Engineer: The target is an mRNA-decapping enzyme-like protein from flowering plants, possibly a single domain: MSQQSGKLMPNLDQQSTKLLNLTVLQRIDPFVEEILITAAHVTFYEFNIDLSQWSRKDVEGSLFVVKRNTQPRFQFIVMNRRNTDNLVENLLGDFEYEVQAPYLLYRNASQEVNGIWFYNARECEDVANLFNSFSCVLMWRYV

The starting design is an 89-residue minibinder: MIEEFKRQIEEFKRIFQALRRLLRAAGGDERERRRIRRLFRALRREIRRWARRVREYMAALERAGEPVSSEVSDLYLSYLELGFAARLQ

A model of the two together, with the target as the first chain:
């Protein structure tokens, strides 16, 4: 695949890569309609609030913020390289987050507090900006 | 330098847990719960001030061309997570 020379056998272009990723995600969740943003490499931490301690979580891989054609409309999915358990989080309702690049901290509906380290700080900022647009538009309209 | 940051985060953890115990002990007393939540907000403000100091230290190392050790970055994460936890109370 990456052995292409010139344009006869190029590496996969960005559109083909996006289509491939969408196809893989749709096998996991057929309701996924669109990838809104991708972060290439993230690692996760969990925070034990009773002990005031964080630890590494067994989640590492690519993060995809997706739009679905049914409820819940917006999620992020981490294609986990550490094991077969991908991570899926709902972005509406009781999702709380805070950003200080390259970290994004959040609490999900199950009251779990996690931290995400983004290998690329710019991707962290882009994801955070997208989350902020959800808070301003979707929370206002659908809470 | 880094030792002061380490001592300070441990003090913040002690205060955080003390406030959590007080919040649990308040039960349904809404006046007391509101008072304790104001204390959590004050604690968060102080944690964020110190987190900024750690970030500034990290930035100074980068400007000097020096590496930011895993010890310093782990310490920064501790401040960020505790500050977020205080907000959630």
């Amino acid at each position: 695949m990456s052995q292409q020379s010139g344009k006869l056998m190029p590496n996969l272009d960005q559109q083909s890569t996006k289509l491939l990723n969408l196809t893989v995600l749709q096998r996991i969740d057929p309701f996924v309609e669109e990838i809104l943003i991708t972060a290439a490499h993230v690692t996760f931490y969990e925070f034990n609030i009773d002990l005031s301690q964080w630890s590494r979580k067994d989640v590492e891989g690519s993060l995809f913020v997706v739009k679905r054609n049914t409820q819940p409309r917006f999620q992020f999915i981490v294609m986990n390289r550490r094991n077969t358990d991908n991570l899926v989080e709902n972005l509406l309702g009781d999702f709380e987050y805070e950003v200080q690049a390259p970290y994004l901290l959040y609490r999900n509906a199950s009251q779990e507090v996690n931290g995400i380290w983004f290998y690329n700080a710019r991707e962290c900022e882009d994801v955070a900006n997208l989350f902020n647009s959800f808070s301003c538009v979707l929370m206002w309209r659908y809470v | 330098m880094i030792e002061e940051f380490k001592r300070q985060i441990e003090e913040f953890k002690r205060i955080f847990q003390a406030l959590r115990r007080l919040l649990r002990a308040a039960g349904g007393d809404e006046r007391e719960r509101r008072r304790i939540r104001r204390l959590f907000r004050a604690l968060r403000r102080e944690i964020r001030r110190w987190a900024r100091r750690v970030r500034e230290y990290m930035a100074a190392l980068e400007r000097a061309g020096e590496p930011v050790s895993s010890e310093v970055s782990d310490l920064y994460l501790s401040y960020l997570e505790l500050g977020f936890a205080a907000r959630l109370q």

How does it sit?

Analyst: Every structure and binding effect here is computed, not measured in a laboratory. The binder's third helix lies across target strands, meeting Tyr45, Phe47, Trp54 and Tyr103 and reaching the acidic Glu96 and Glu98. Its first helix meets the target loop around Ile49 and Asp50, and its second adds a salt bridge.

Engineer: Is the binder replacement Arg20→Lys an upgrade over the starting design, our first incumbent?

Analyst: No, it's a large predicted downgrade. Both side chains reach from the first helix to touch target Ile49 and pair with Asp50, but only arginine hydrogen-bonds to the Ile49 backbone. Positive charge alone seems insufficient.

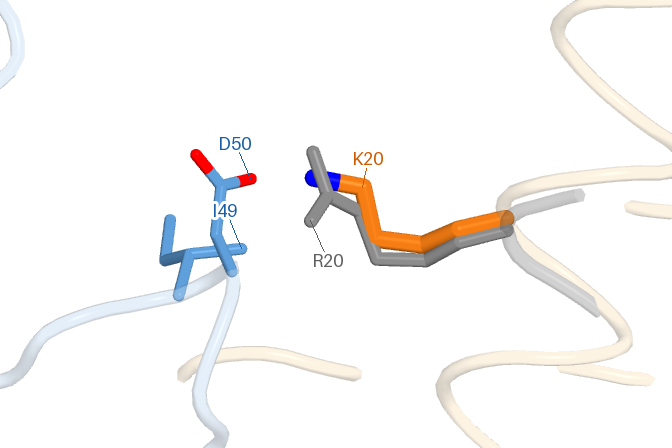
Arg20→Lys beside target Ile49 and Asp50, with the old side chain gray, the new one orange and target residues blue. Throughout, dashed lines are the polar contacts of just the one model drawn; a bond that most other predictions lack is treated as absent in the text.

Engineer: Tell me plainly whether Phe84→Leu helps or harms binding.

Analyst: It harms predicted binding badly. This third-helix ring rests against target Tyr97, Glu98, Leu105, Tyr106 and Val113. Leucine may be too small to cover that patch, though the variant cannot be placed reliably.

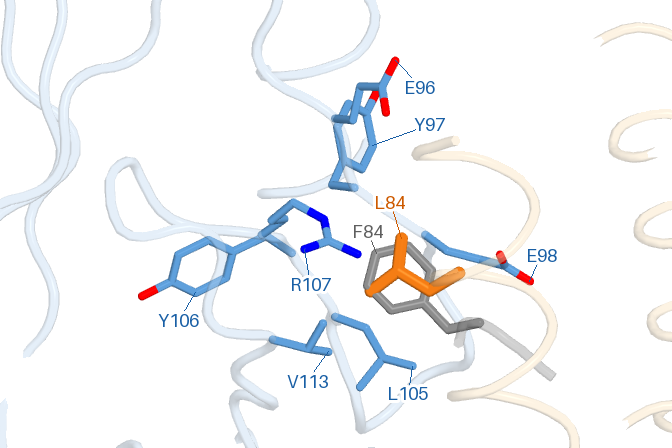
Phe84→Leu with target Tyr97, Glu98, Leu105, Tyr106 and Val113.

Engineer: Is Leu77→Pro neutral for binding?

Analyst: No, it's predicted to be detrimental. Leucine nestles among target Tyr45, Trp54 and Tyr103, and proline loses Tyr45. Lacking a backbone amide hydrogen, it may also disturb the third helix.

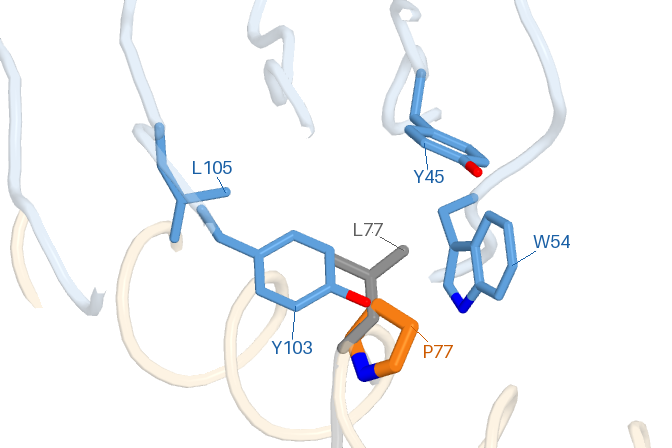
Leu77→Pro with target Tyr45, Trp54 and Tyr103.

Engineer: How does Asp74→Phe compare with the incumbent in affinity?

Analyst: The predictions match closely, so the incumbent stays. Aspartate, on the third helix, touches target Trp54, and phenylalanine adds Tyr45 and Ser55. However, the first helix loses contacts with target Ile49 and Ser52, perhaps cancelling any gain.

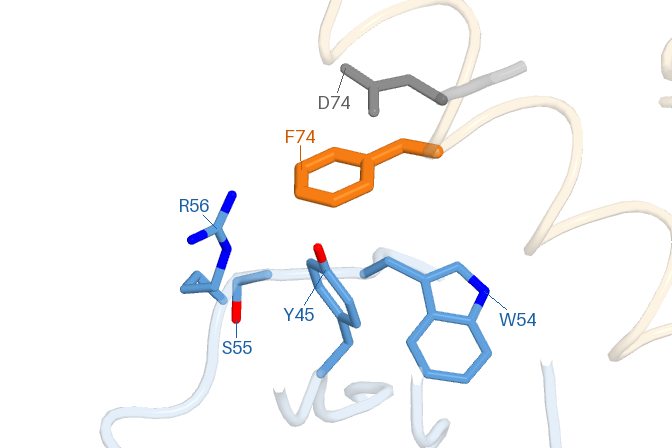
Asp74→Phe with target Tyr45, Trp54 and Ser55.

Engineer: Is Leu80→Tyr expected to keep, gain or lose binding?

Analyst: It's expected to lose a great deal. Leucine, on the third helix, sits against target Gln100 and Tyr103. Tyrosine keeps both, adds Glu98, Val99 and Leu105, and hydrogen-bonds to the target backbone. These richer contacts don't explain the loss.

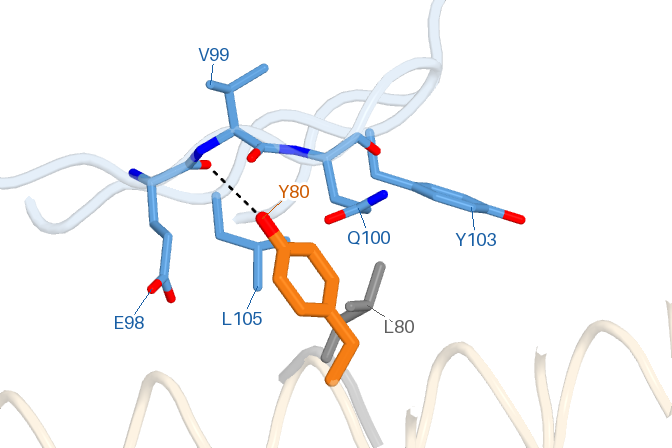
Leu80→Tyr with target Glu98, Val99, Gln100, Tyr103 and Leu105.

Engineer: Is Lys13→Leu an upgrade?

Analyst: No, it's a predicted downgrade. Either first-helix residue touches target Ser52. The third helix gains some packing, but binder Gln17 loses its hydrogen bond to the target's Asp50 backbone, which may matter more.

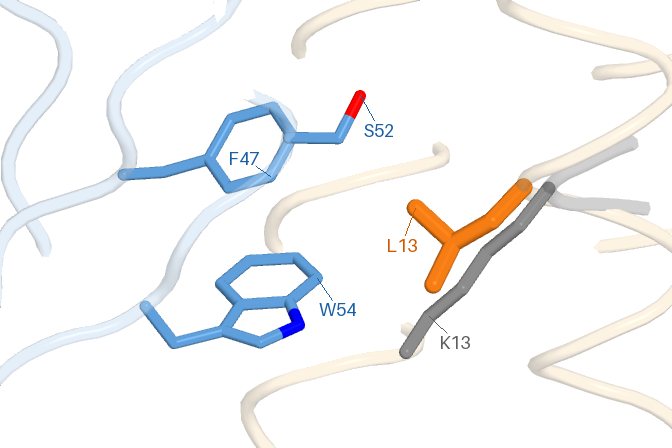
Lys13→Leu with target Phe47, Ser52 and Trp54.

Engineer: Does Arg87→Tyr help or harm?

Analyst: It harms modelled binding severely. From the third helix, arginine forms salt bridges with target Glu96 and Glu98 and hydrogen-bonds to the Tyr97 backbone. The variant's placement is uncertain, but an uncharged tyrosine presumably cannot replace that attraction.

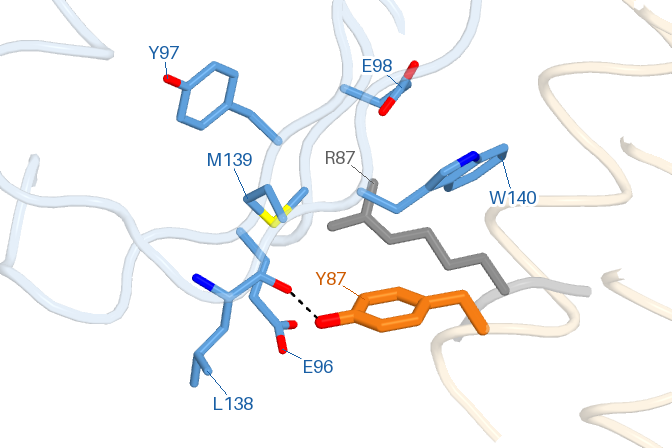
Arg87→Tyr with target Glu96, Tyr97 and Glu98.

Engineer: Is Leu88→Ala a neutral change?

Analyst: No, it's computed to be highly detrimental. Leucine, near the end of the third helix, leans on target Glu96 and Arg107. Alanine's methyl group probably cannot span the gap, although there is no dependable structure to confirm it.

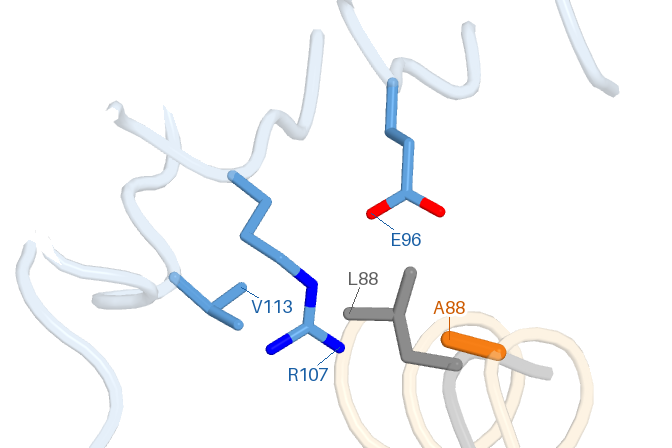
Leu88→Ala with target Glu96, Arg107 and Val113.

Engineer: How does Arg48→Met compare with the incumbent?

Analyst: It outperforms it in predicted affinity and is carried forward. Arginine here on the second helix has no lasting target contact, whereas methionine settles against target Gln100. A flexible, uncharged chain may fit this edge of the interface more easily.

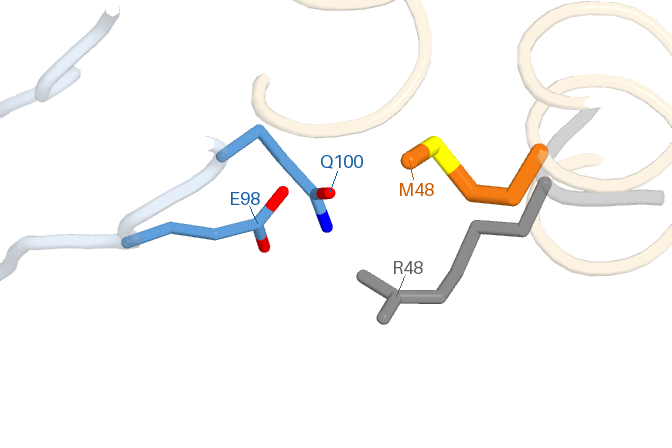
Arg48→Met with target Glu98 and Gln100.

Engineer: On that background, should Asp74→Glu keep, gain or lose binding?

Analyst: It's predicted to lose heavily. Both acids touch target Trp54, and binder Phe84 even gains a contact with target Glu96. The contacts leave it unclear why one extra methylene costs so much, especially when the larger phenylalanine is tolerated in the earlier round.

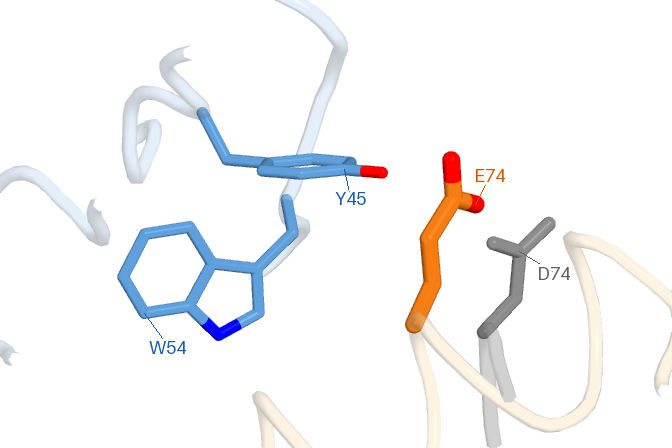
Asp74→Glu with target Tyr45 and Trp54.

Engineer: Is Gln17→Val an upgrade over the incumbent?

Analyst: No, it's a downgrade in predicted binding. Glutamine ties the first helix to the target through hydrogen bonds with Ser52 and the backbone of Ile49 and Asp50. Valine's side chain cannot hydrogen-bond and only grazes Ser52, which likely loosens the hold on that loop.

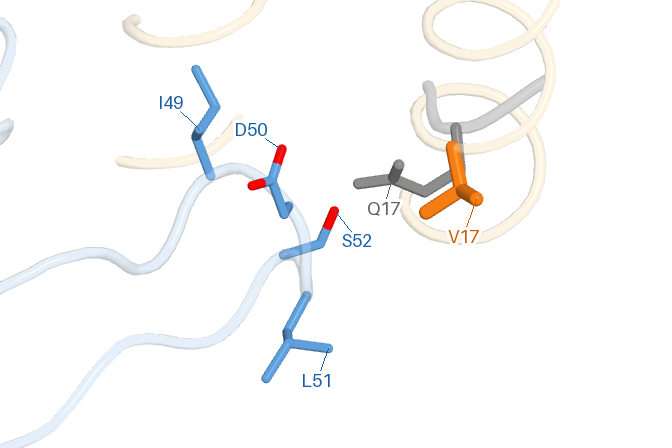
Gln17→Val with target Ile49, Asp50 and Ser52.

Engineer: Tell me whether Phe16→Leu helps or harms.

Analyst: It harms predicted binding greatly. Phenylalanine rests on target Ile49, while leucine finds no stable partner. Binder Lys13 also loses target Ser52, and binder Gln17 loses its bonds to the loop backbone, despite added third-helix packing. The ring may position the whole first helix.

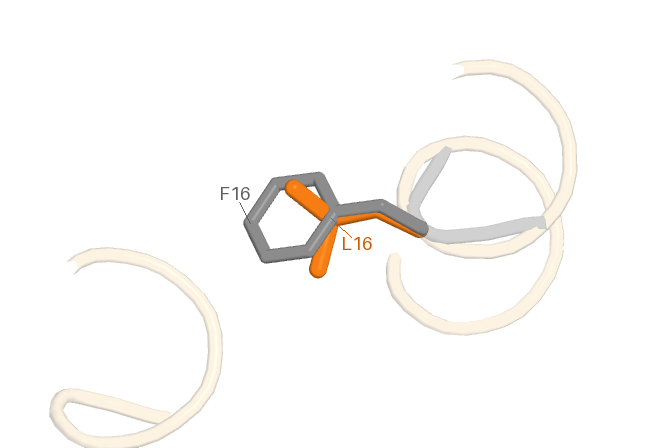
Phe16→Leu, with the old binder laid onto the new pose and no target residue close enough to draw.

Engineer: Is Leu88→Gln neutral as far as binding goes?

Analyst: No, it's strongly detrimental in the predictions. Glutamine keeps leucine's contacts with target Glu96 and Arg107 and hydrogen-bonds to both, but binder Arg87 loses its salt bridge to Glu96. A polar neighbour may compete for that acid in a way leucine cannot.

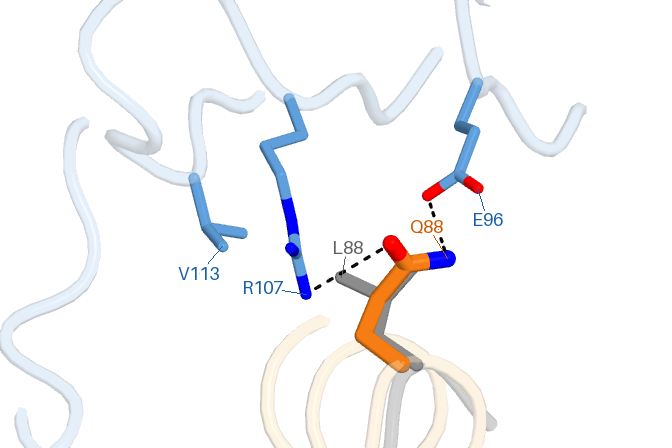
Leu88→Gln with target Glu96, Arg107 and Val113.

Engineer: How does Arg44→Glu compare in affinity?

Analyst: It's predicted to fall far short of the incumbent. Arginine provides the second helix's salt bridge to target Glu98. Reversing the charge plausibly turns attraction into repulsion, though the variant's geometry is too uncertain to read.

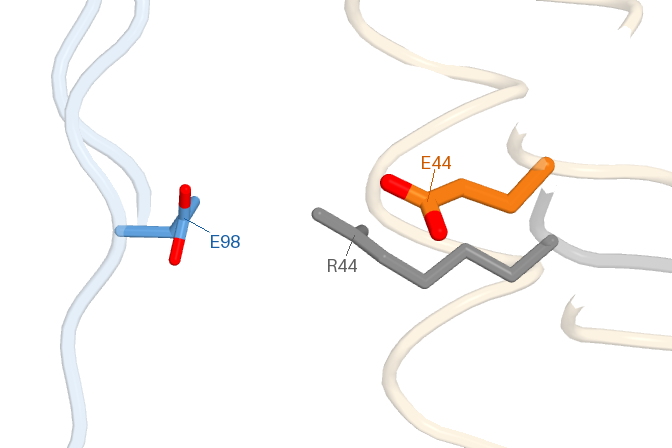
Arg44→Glu with target Glu98.

Engineer: Is Tyr76→Leu expected to keep, gain or lose binding?

Analyst: It's expected to gain, and it joins Met48 in the incumbent. Tyrosine, on the third helix, lies against target Tyr103, which leucine merely brushes. However, binder Arg55 now hydrogen-bonds to the target's Gln100 backbone, so the smaller side chain may give the second helix better access.

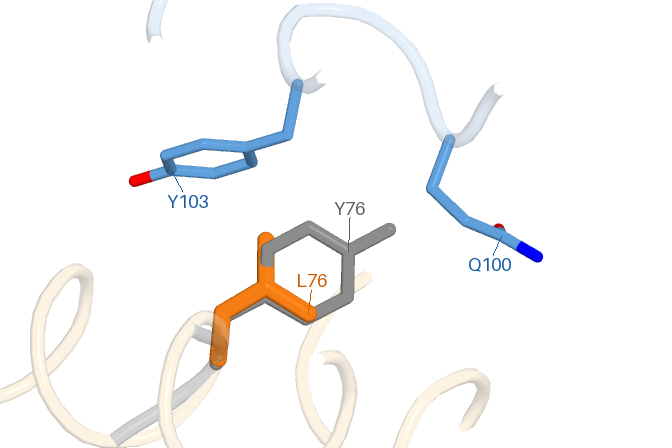
Tyr76→Leu with target Gln100 and Tyr103.

Engineer: Is Leu77→Ser an upgrade on that design?

Analyst: No, it's a steep predicted downgrade. Serine still touches target Trp54 and Tyr103 and hydrogen-bonds to the latter but, like proline, loses Tyr45. Binder Gln17 also loses its bond to the target's Asp50 backbone. The aromatic cluster seems to prefer leucine's nonpolar bulk.

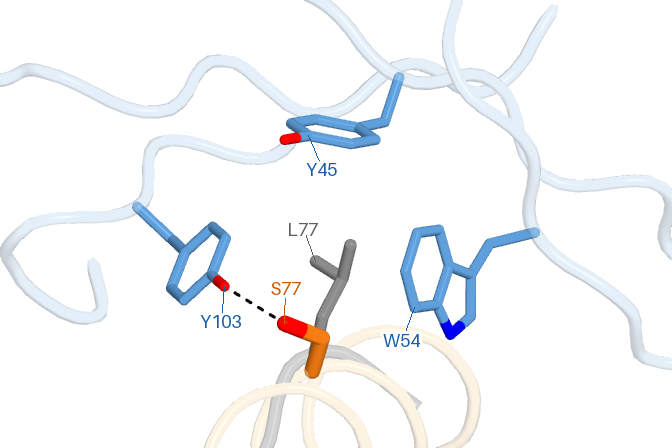
Leu77→Ser with target Tyr45, Trp54 and Tyr103.

Engineer: Does Phe84→Trp help or harm?

Analyst: It harms computed binding sharply, leaving no trustworthy arrangement to inspect. Tryptophan may be too large for phenylalanine's place by target Tyr97, Leu105 and Val113. Since leucine also fares badly, the site appears to select for shape as well as hydrophobicity.

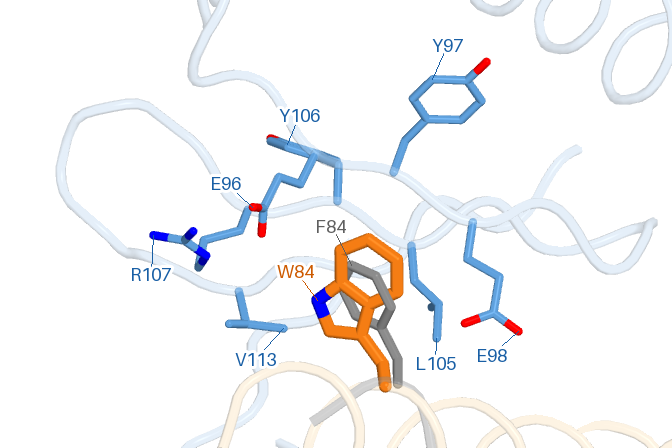
Phe84→Trp with target Tyr97, Glu98, Leu105, Tyr106 and Val113.

Engineer: Is Glu81→Phe a neutral change?

Analyst: No, it's predicted to be beneficial, and it is kept. In the incumbent, this third-helix glutamate touches target Phe47 and hydrogen-bonds to the Gly115 backbone. Phenylalanine gives up that bond but fits against target Tyr45, Phe47, Trp54, Leu105, Val113, Asn114 and Gly115. It probably fills a largely nonpolar hollow while avoiding the cost of burying a charge.

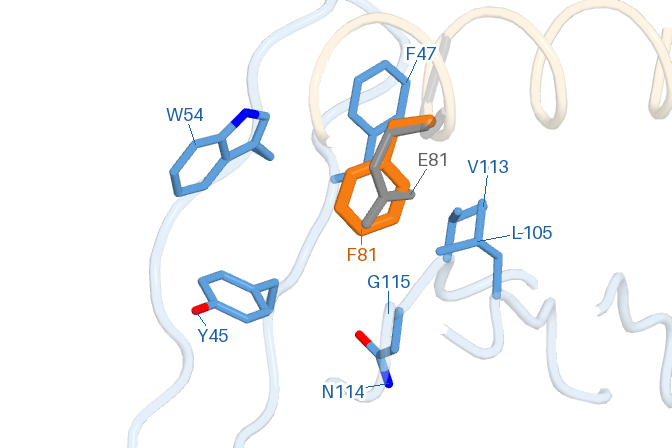
Glu81→Phe with target Tyr45, Phe47, Trp54, Leu105 and Val113.

Engineer: Which design is best overall?

Analyst: The one carrying Arg48→Met/Tyr76→Leu/Glu81→Phe. It ranks far above the start in predicted binding, with a confidently modelled interface. Its sequence is: MIEEFKRQIEEFKRIFQALRRLLRAAGGDERERRRIRRLFRALRREIMRWARRVREYMAALERAGEPVSSEVSDLLLSYLFLGFAARLQ

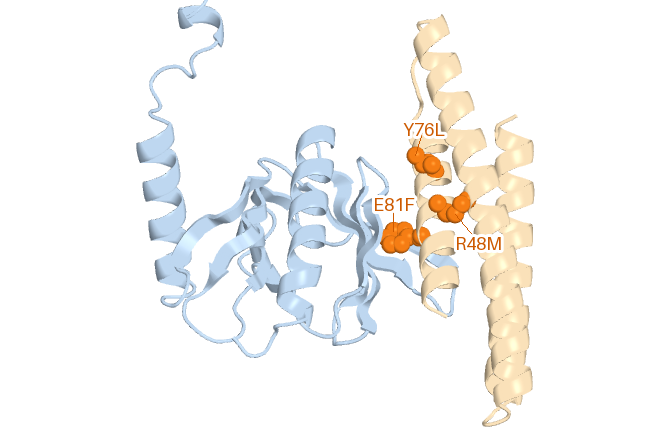
The whole final complex, with the target pale blue, the binder pale orange and the side chains of Arg48→Met/Tyr76→Leu/Glu81→Phe as orange spheres.

Engineer: What does this target want from a binder?

Analyst: The predictions favor a nonpolar helix face across its strands, made of binder Leu77, Leu80, Phe81, Phe84 and Leu88. Beside that face, they favor binder Arg44 and Arg87 against the target's acidic Glu96 and Glu98 patch. At the target's Ile49 loop, they favor the ring of binder Phe16 along with the polar Lys13, Gln17 and Arg20.

At the rim, binder Met48 and Leu76 are preferred, although neither holds a steady target contact in the final complex, so their benefit may be indirect. Binder position 74 accepts aspartate or phenylalanine, but glutamate fares poorly.

The predictions argue against resizing binder Phe84, shrinking Phe16 or Leu88, enlarging Leu80 to tyrosine, putting proline at 77 or polar side chains at 77 or 88, and replacing the salt-bridging arginines. Extra contacts alone are a poor guide, since several variants add hydrogen bonds and still lose predicted binding.